User: Which surface does the binder cover on this target, a GNAT family N-acetyltransferase from Alphaproteobacteria?

The target sequence: MAFDFQPTLTGELIALSPATEADFEPLFAVASDPELWRQHTAKDRWQRDVFRANFDGAFEDQGGMVARELATGEVVGFSRFSQMFPGPDDMEIGWTFLARRLWGGKYNRDMKRSMLAHVLAEFPRAMFRIAEDNPRSRRAMEKIGGELTDWRGTVEYGGVSHPYLAYEVTRETFAGWDD

The starting minibinder, 65 residues long: EVSFASRARRNLKLMRKYIRYLRDGPSSFSKEYFDSPDELLEVIQRDFAQFTPDQQREILEQLRQ

Computed backbone of the complex, before any changes:
């Protein structure tokens, strides 16, 4: 079976579904918050043209998923899969954001549970690239049991190379989530 | 185990990225995942070599499409 890059996944708090062009404006309404990007490499992604380029870039790969809050039906974020990094046995989860009112961990954990279950059905581990200087995202990974790997790399943004780390969540780690 | 279909999809995607670089020149190459076209090509070749001859033939046939 081929891996589905744009599944419909329903958790307890967040539903994910295939993103389409119709989702751009609701997603930008969430993303246009400068504080959402303050610790991110792309600190300017709150600007429409910058967000448009990022949104469009997902569809040059295998697309992405819009996140909706089940309690309200509102669009609250985005995430996607990519099979570019680091090797053929790995599936990357990334390009994730959630509305600031949902920060604190439980929404991220719910969304990641759905995505991890989907990835780990075919792949032995999920991979996450995070900027070395993004402490919010690093703490979020640690909260869900992500383990730092020895991979080190860079991401070029705005003509500057930014150091990046990779975290993993394996089937063993995921099986232990409810312990 | 990751399926042939999944591994082939990635190999094809990387090949198409490299072909775009050859066609469109250095400014078309994104360094998001690979530091250079030479690194990308090395990964493509290493991963391609892991497939059986029949699988390699299938991948190359799909590349032509």
């Amino acid at each position: 079976m081929a891996f589905d890059f744009q599944p419909t996944l329903t958790g307890e708090l967040i539903a994910l579904s295939p993103a389409t062009e119709a989702d751009f404006e609701p997603l930008f309404a969430v993303a246009s918050d400068p504080e959402l990007w303050r610790q991110h490499t792309a600190k300017d992604r709150w600007q429409r043209d910058v967000f448009r380029a990022n949104f469009d870039g997902a569809f040059e790969d295998q697309g992405g998923m819009v996140a909706r809050e089940l309690a309200t039906g509102e669009v609250v974020g985005f995430s996607r899969f990519s099979q570019m990094f680091p090797g053929p046995d790995d599936m990357e989860i990334g390009w994730t954001f959630l509305a600031r009112r949902l920060w604190g961990g439980k929404y991220n954990r719910d969304m990641k549970r759905s995505m991890l279950a989907h990835v780990l059905a075919e792949f032995p581990r999920a991979m996450f690239r995070i900027a070395e200087d993004n402490p919010r995202s690093r703490r979020a990974m640690e909260k869900i049991g992500g383990e730092l790997t020895d991979w080190r790399g860079t991401v070029e943004y705005g003509g500057v190379s930014h150091p990046y780390l990779a975290y993993e969540v394996t089937r063993e780690t995921f099986a232990g989530w409810d312990d | 185990e990751v399926s042939f279909a999944s591994r082939a999809r990635r190999n094809l995607k990387l090949m198409r990225k490299y072909i775009r670089y050859l066609r469109d020149g250095p400014s078309s190459f994104s360094k998001e995942y690979f530091d250079s076209p030479d690194e990308l090509l090395e990964v493509i070749q290493r991963d391609f070599a892991q497939f059986t001859p029949d699988q390699q033939r299938e991948i190359l046939e799909q590349l032509r499409q």

Reply: It covers mostly loops, including the target's N-terminus and the stretch from Gln83 to Asp89, along with a helix residue, Glu122, and strand residues such as Arg129. The binder meets them mainly with its first helix and a later loop. Every structure and binding effect described here is predicted by computation, not measured.

User: The first trial changes the binder's Ser3 to Asn, Arg10 to Ala and Lys13 to Gly. What happens?

Reply: The modelled interaction gets weaker, and no reliable pose emerges. In the starting design, which remains the working design, Ser3 hydrogen-bonds to target Glu122, Arg10 bonds to the target backbone at Gln83, Met84 and Pro86, and Lys13 pairs with target Asp61. Ala and Gly cannot supply such side-chain bonds, and Gly may also loosen the first helix.

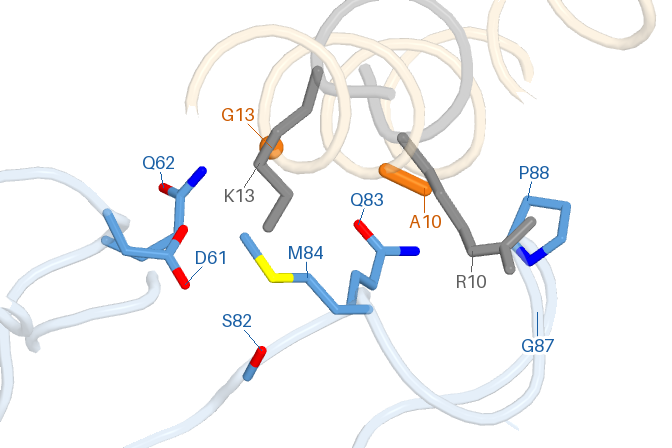
Arg10 to Ala and Lys13 to Gly near target Asp61, Gln83 and Met84, with old side chains gray, new ones orange and target residues blue. Only one of the repeated predictions is pictured each time, with dashes for its possible hydrogen bonds; the text goes by what most predictions agree on, which may be fewer bonds.

User: What about Lys13 to Leu with Asp35 to Lys?

Reply: The modelled interaction strengthens, and both mutations are kept. Leu13 still rests on target Met84, while binder Lys17, a helical turn away, takes over the salt bridge to Asp61, perhaps making Lys13's charge dispensable. Loop position 35 gives up only a faint touch on target Thr154.

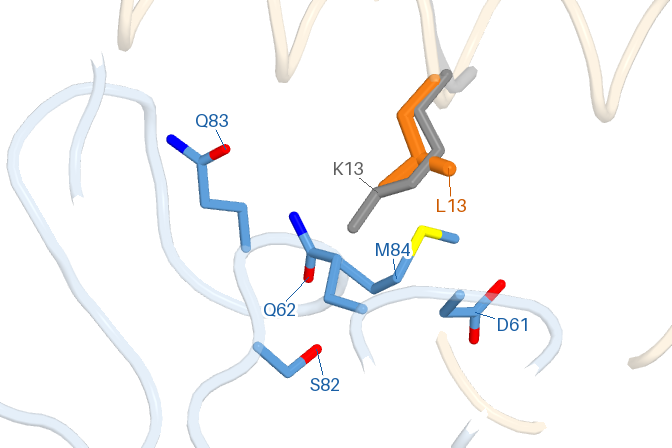
Lys13 to Leu beside target Asp61 and Met84.

User: And Val2 to Ile with Ser6 to Thr?

Reply: This pair makes the modelled interaction stronger and joins the working design. Ile2, in the opening loop, adds target Glu122 to Val's contacts with Asp89 and Phe123. Thr6 keeps hydrogen bonds to target Glu122 and the Phe3 backbone, and now nestles against Phe3 and Phe123. Each gains a carbon, which plausibly suits this aromatic patch.

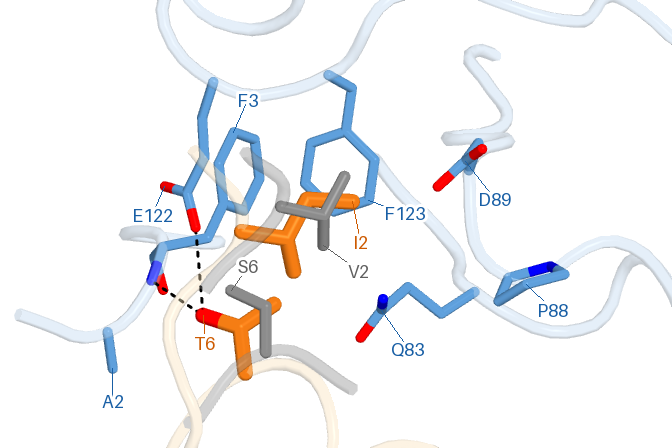
Ser6 to Thr and Val2 to Ile among target Phe3, Glu122 and Phe123.

User: How do Glu1 to Gln, Asn11 to Met and Lys17 to Ala fare?

Reply: The modelled interaction is stronger, so all three carry forward. Glu1 only grazed target Glu122, a like charge, whereas neutral Gln1 hydrogen-bonds to target Arg171. Position 11 has no lasting target contact either way, and Ala17 gives up target Asp61 and Met84. Met and Ala favor helices, which might offset that loss.

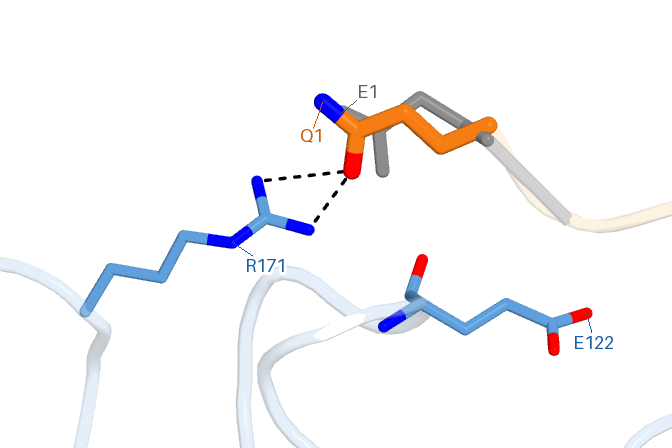
Glu1 to Gln near target Glu122 and Arg171.

User: What comes of Leu13 to Ala, Tyr33 to Asp and Asp47 to Glu?

Reply: They weaken the modelled interaction and are dropped. Loop residue Tyr33 lies against target Met84, Phe85, Glu92 and Arg129, hydrogen-bonding to the last two. Asp33 offers only a salt bridge to Arg129, and binder Glu32 loses its own. The missing ring is the likeliest cost, since contacts at 13 and 47 hardly change.

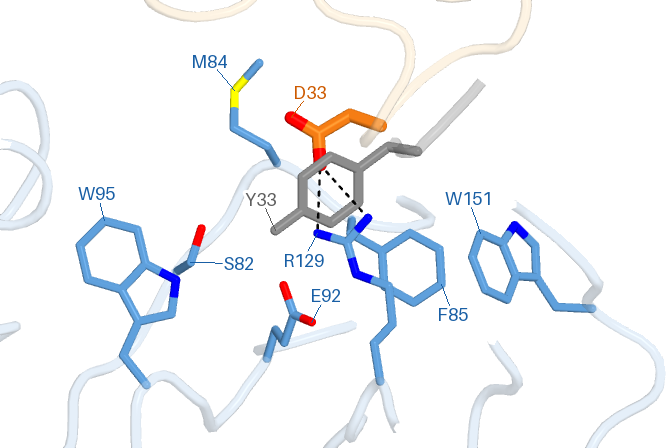
Tyr33 to Asp among target Met84, Phe85, Glu92 and Arg129.

User: Suppose we take Leu13 to Tyr, Glu32 to Gln and Arg46 to Ser?

Reply: The modelled interaction becomes much weaker. Tyr13 makes fuller contact with target Asp61 and Met84, but uncharged Gln32 loses the salt bridge to target Arg129 and the backbone pairing with Thr154, turning toward Arg80 and Trp95. Ser46, in the second helix, loses Arg's bond to the target's Pro86 backbone. The working design stands.

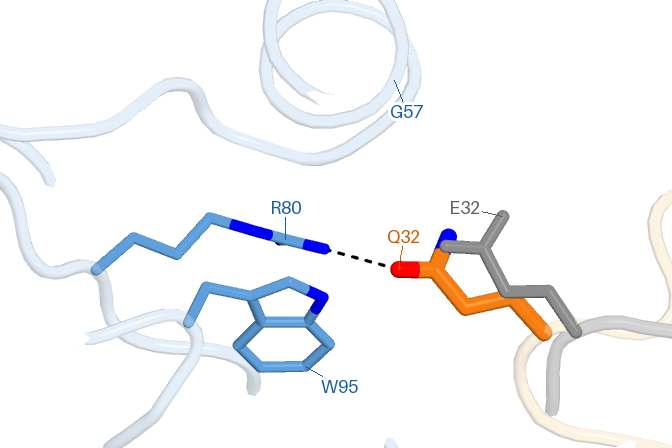
Glu32 to Gln near target Arg80 and Trp95, with the old binder overlaid on the new pose.

User: How about Lys31 to His, Val43 to Ile and Asp47 to Glu?

Reply: These look mild, yet the modelled interaction weakens greatly and none is kept. His31 loses Lys's backbone hydrogen bond with target Thr154, and Ile43 loses Val's contact with target Pro86, while Glu47 stays on target Pro88. The loop and second helix may both need a close fit.

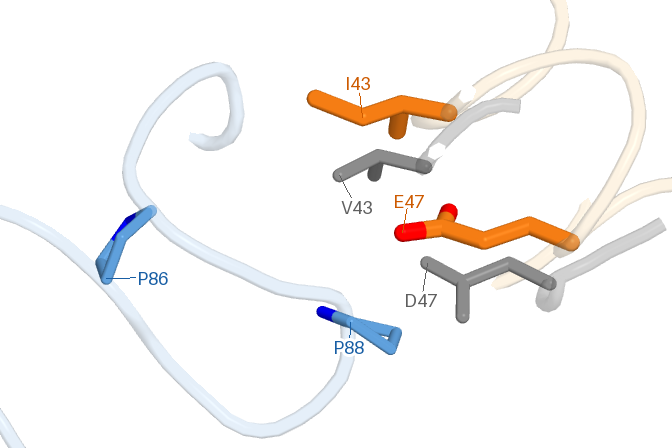
Asp47 to Glu and Val43 to Ile beside target Pro86 and Pro88.

User: What do Ile2 to Tyr, Leu13 to Ala and Phe34 to Met do?

Reply: They leave a far weaker modelled interaction, without a dependable pose, and are discarded. Ile2 sits against target Glu122 and Phe123, where Tyr may be too bulky. Loop residue Phe34 rests on target Pro86, a ring-to-ring contact Met cannot copy. Leu13 has little contact to lose.

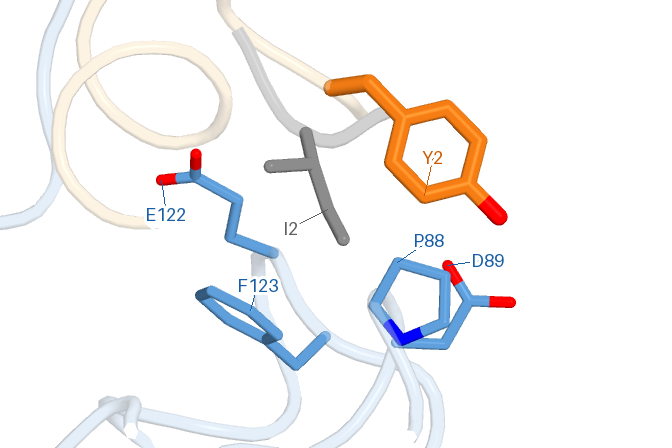
Ile2 to Tyr near target Glu122 and Phe123, with the variant overlaid on the earlier pose.

User: And Gln1 to Arg with Val43 to Thr?

Reply: Much weaker modelled binding rules this pair out. Arg1 loses the hydrogen bond to target Arg171, a like charge. Thr43 resembles Val in shape but is polar, and no longer holds against target Pro86. Either could be responsible.

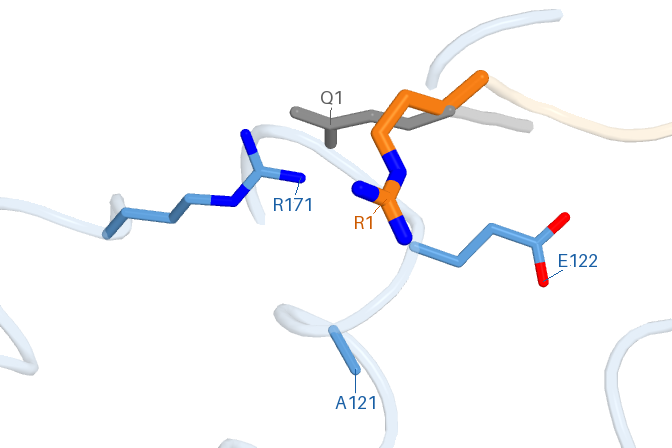
Gln1 to Arg near target Glu122 and Arg171.

User: What if Thr6 goes to Phe and Glu32 to Tyr?

Reply: The modelled interaction gets far weaker, so the working design is unchanged. Phe6 reaches target Phe5, Met91 and Phe123 but forfeits Thr's hydrogen bonds to Phe3 and Glu122. Tyr32 trades the salt bridge with target Arg129 for contact with Trp95. The binder shifts, suggesting that the rings do not fit the earlier pose.

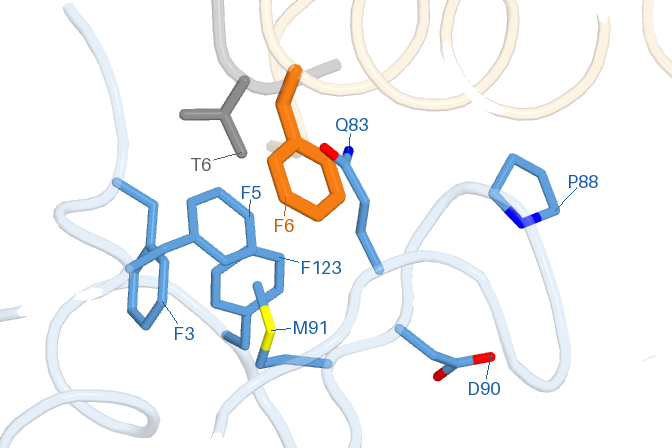
Thr6 to Phe among target Phe3, Phe5, Met91 and Phe123.

User: How does Ile2 to Val with Arg9 to Trp turn out?

Reply: It weakens the modelled interaction sharply and is set aside. Val2 keeps target Phe123 but loses Glu122, and Trp9, like Arg before it, only skims the target. Binder Tyr33 also loses its hydrogen bond to target Glu92. These modest changes do not clearly explain so large a drop.

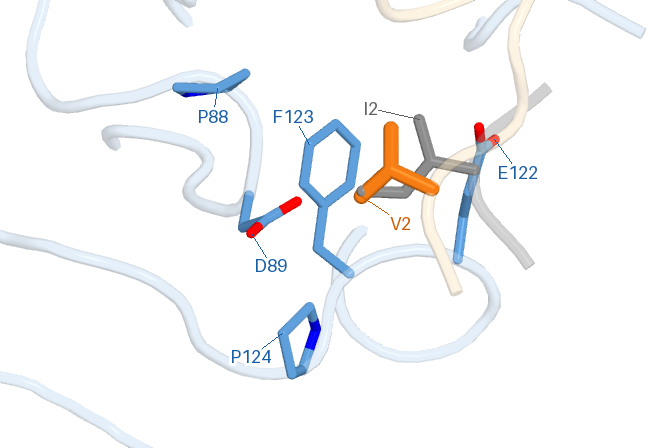
Ile2 to Val beside target Glu122 and Phe123.

User: What about Gln1 to Ala, Ala5 to Leu and Asp47 to Ala?

Reply: The modelled interaction is much weaker, and none carries forward. Ala1 loses the bond to target Arg171, and Ala47 no longer reaches target Pro88. Leu5, in the first helix, touches just target Ala2, as Ala did, so its bulk finds no new partner.

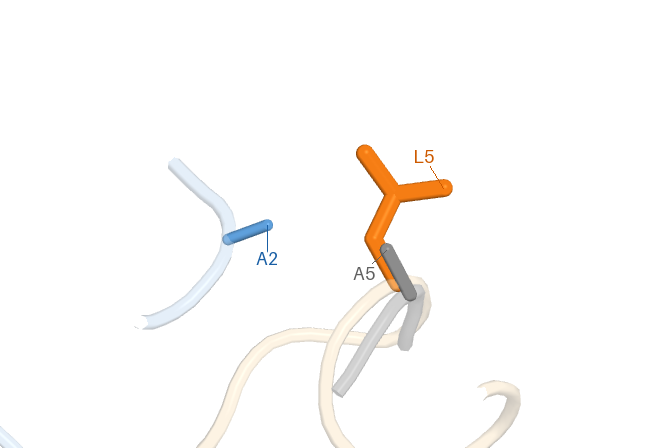
Ala5 to Leu next to target Ala2.

User: And Phe34 to Glu with Arg46 to Asn?

Reply: With these, the modelled interaction weakens substantially, so the working design stays. Both positions let go of target Pro86, and the pose moves. Glu34 pairs with target Arg129 while binder Glu32 loses that bridge, so the added charge seems only to replace an existing partner.

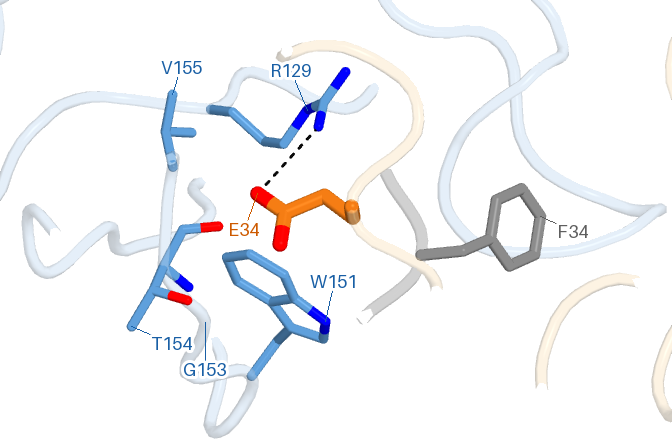
Phe34 to Glu near target Arg129 and Trp151, with the old binder overlaid on the new pose.

User: What follows from Gln1 to Ser, Leu13 to Lys and Asp54 to Glu?

Reply: A stronger modelled interaction, making this the working design. Leu13 only brushed target Asp61 and Met84, whereas Lys13 bridges to the first and lies against the second. With binder Lys17 gone, that charge is plausibly useful again. Ser1 loses the bond to target Arg171, which appears dispensable, and position 54, in the third helix, stays clear of the target.

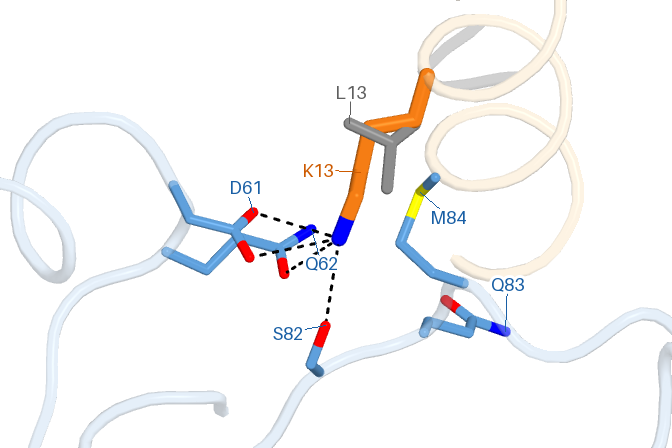
Leu13 to Lys beside target Asp61 and Met84.

User: How do Ile2 to Tyr, Thr6 to Ile and Lys31 to Glu compare?

Reply: They make the modelled interaction far weaker, with no trustworthy pose, and are not kept. Ile6 lacks a hydroxyl to bond with the target's Phe3 backbone, Tyr2 may crowd target Phe123, and Glu31 reverses a charge where the loop meets target Thr154. Their effects cannot be separated.

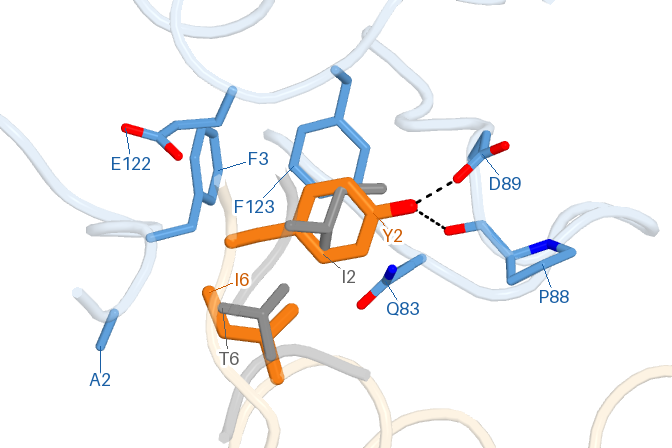
Thr6 to Ile and Ile2 to Tyr near target Phe3 and Phe123.

User: What about Glu32 to Ile with Val43 to Trp?

Reply: The modelled interaction weakens greatly, leaving the working design in place. Trp43 covers target Pro86 and Gly87, but Ile32 cannot form a salt bridge with target Arg129. The binder loop also loses its backbone bonds to target Thr154 and Trp151, suggesting that Glu32 helps seat it.

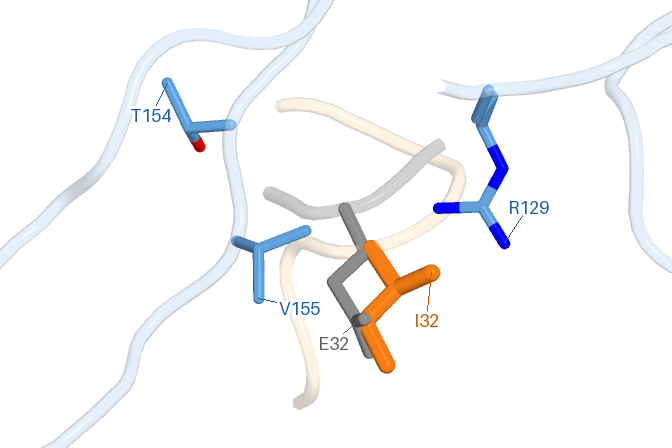
Glu32 to Ile beside target Arg129, Thr154 and Val155.

User: And Ser1 to Asn with Arg10 to Pro?

Reply: The pair is dropped, as the modelled interaction is far weaker and no convincing pose remains. Ser1 has little contact, but Arg10 lies along target Gln83 and Pro88 and bonds to the backbone of Phe85 and Pro86. Pro cannot make those bonds and probably distorts the helix.

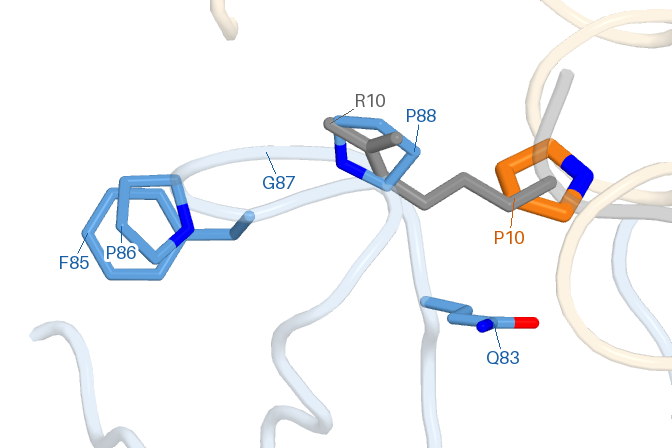
Arg10 to Pro against target Gln83, Phe85, Pro86 and Pro88.

User: Which design is best overall, and what does this target want?

Reply: The best comes from the trial with Gln1 to Ser, Leu13 to Lys and Asp54 to Glu. Its modelled interaction is far stronger than the starting design's, with a confidently predicted interface. It carries Ser1, Ile2, Thr6, Met11, Ala17, Lys35 and Glu54, with Lys13 restored.

Its sequence: SISFATRARRMLKLMRAYIRYLRDGPSSFSKEYFKSPDELLEVIQRDFAQFTPEQQREILEQLRQ

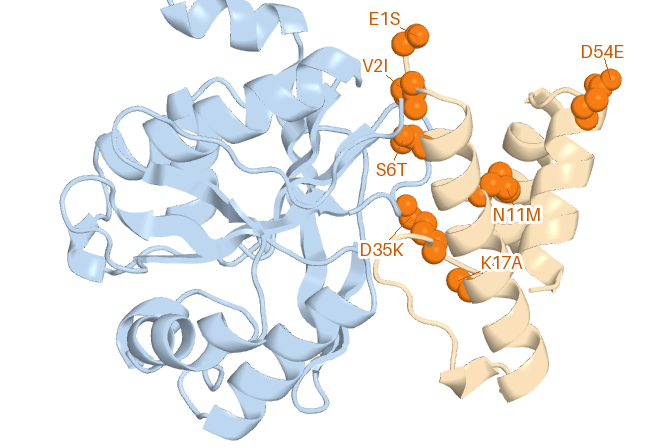
The final complex, with the target pale blue, the binder pale orange and side chains that differ from the start as orange spheres.

Since mutations always came in groups, each preference is an inference. The predictions favor compact Ile2 and hydroxyl-bearing Thr6 at the target's aromatic patch, Arg10 bonding to its loop backbone, and a lysine within reach of its Asp61. In the binder's loop, they favor acidic Glu32 facing target Arg129, Lys31 pairing its backbone with target Thr154, and the ring and hydroxyl of Tyr33 by target Phe85 and Glu92. Binder Phe34, Val43 and Arg46 surround target Pro86, while Asp47 meets Pro88.

They disfavor large rings at binder positions 2 and 6, losing Arg10 or the charge at 32, replacing the rings at 33 and 34, and even small changes to Val43.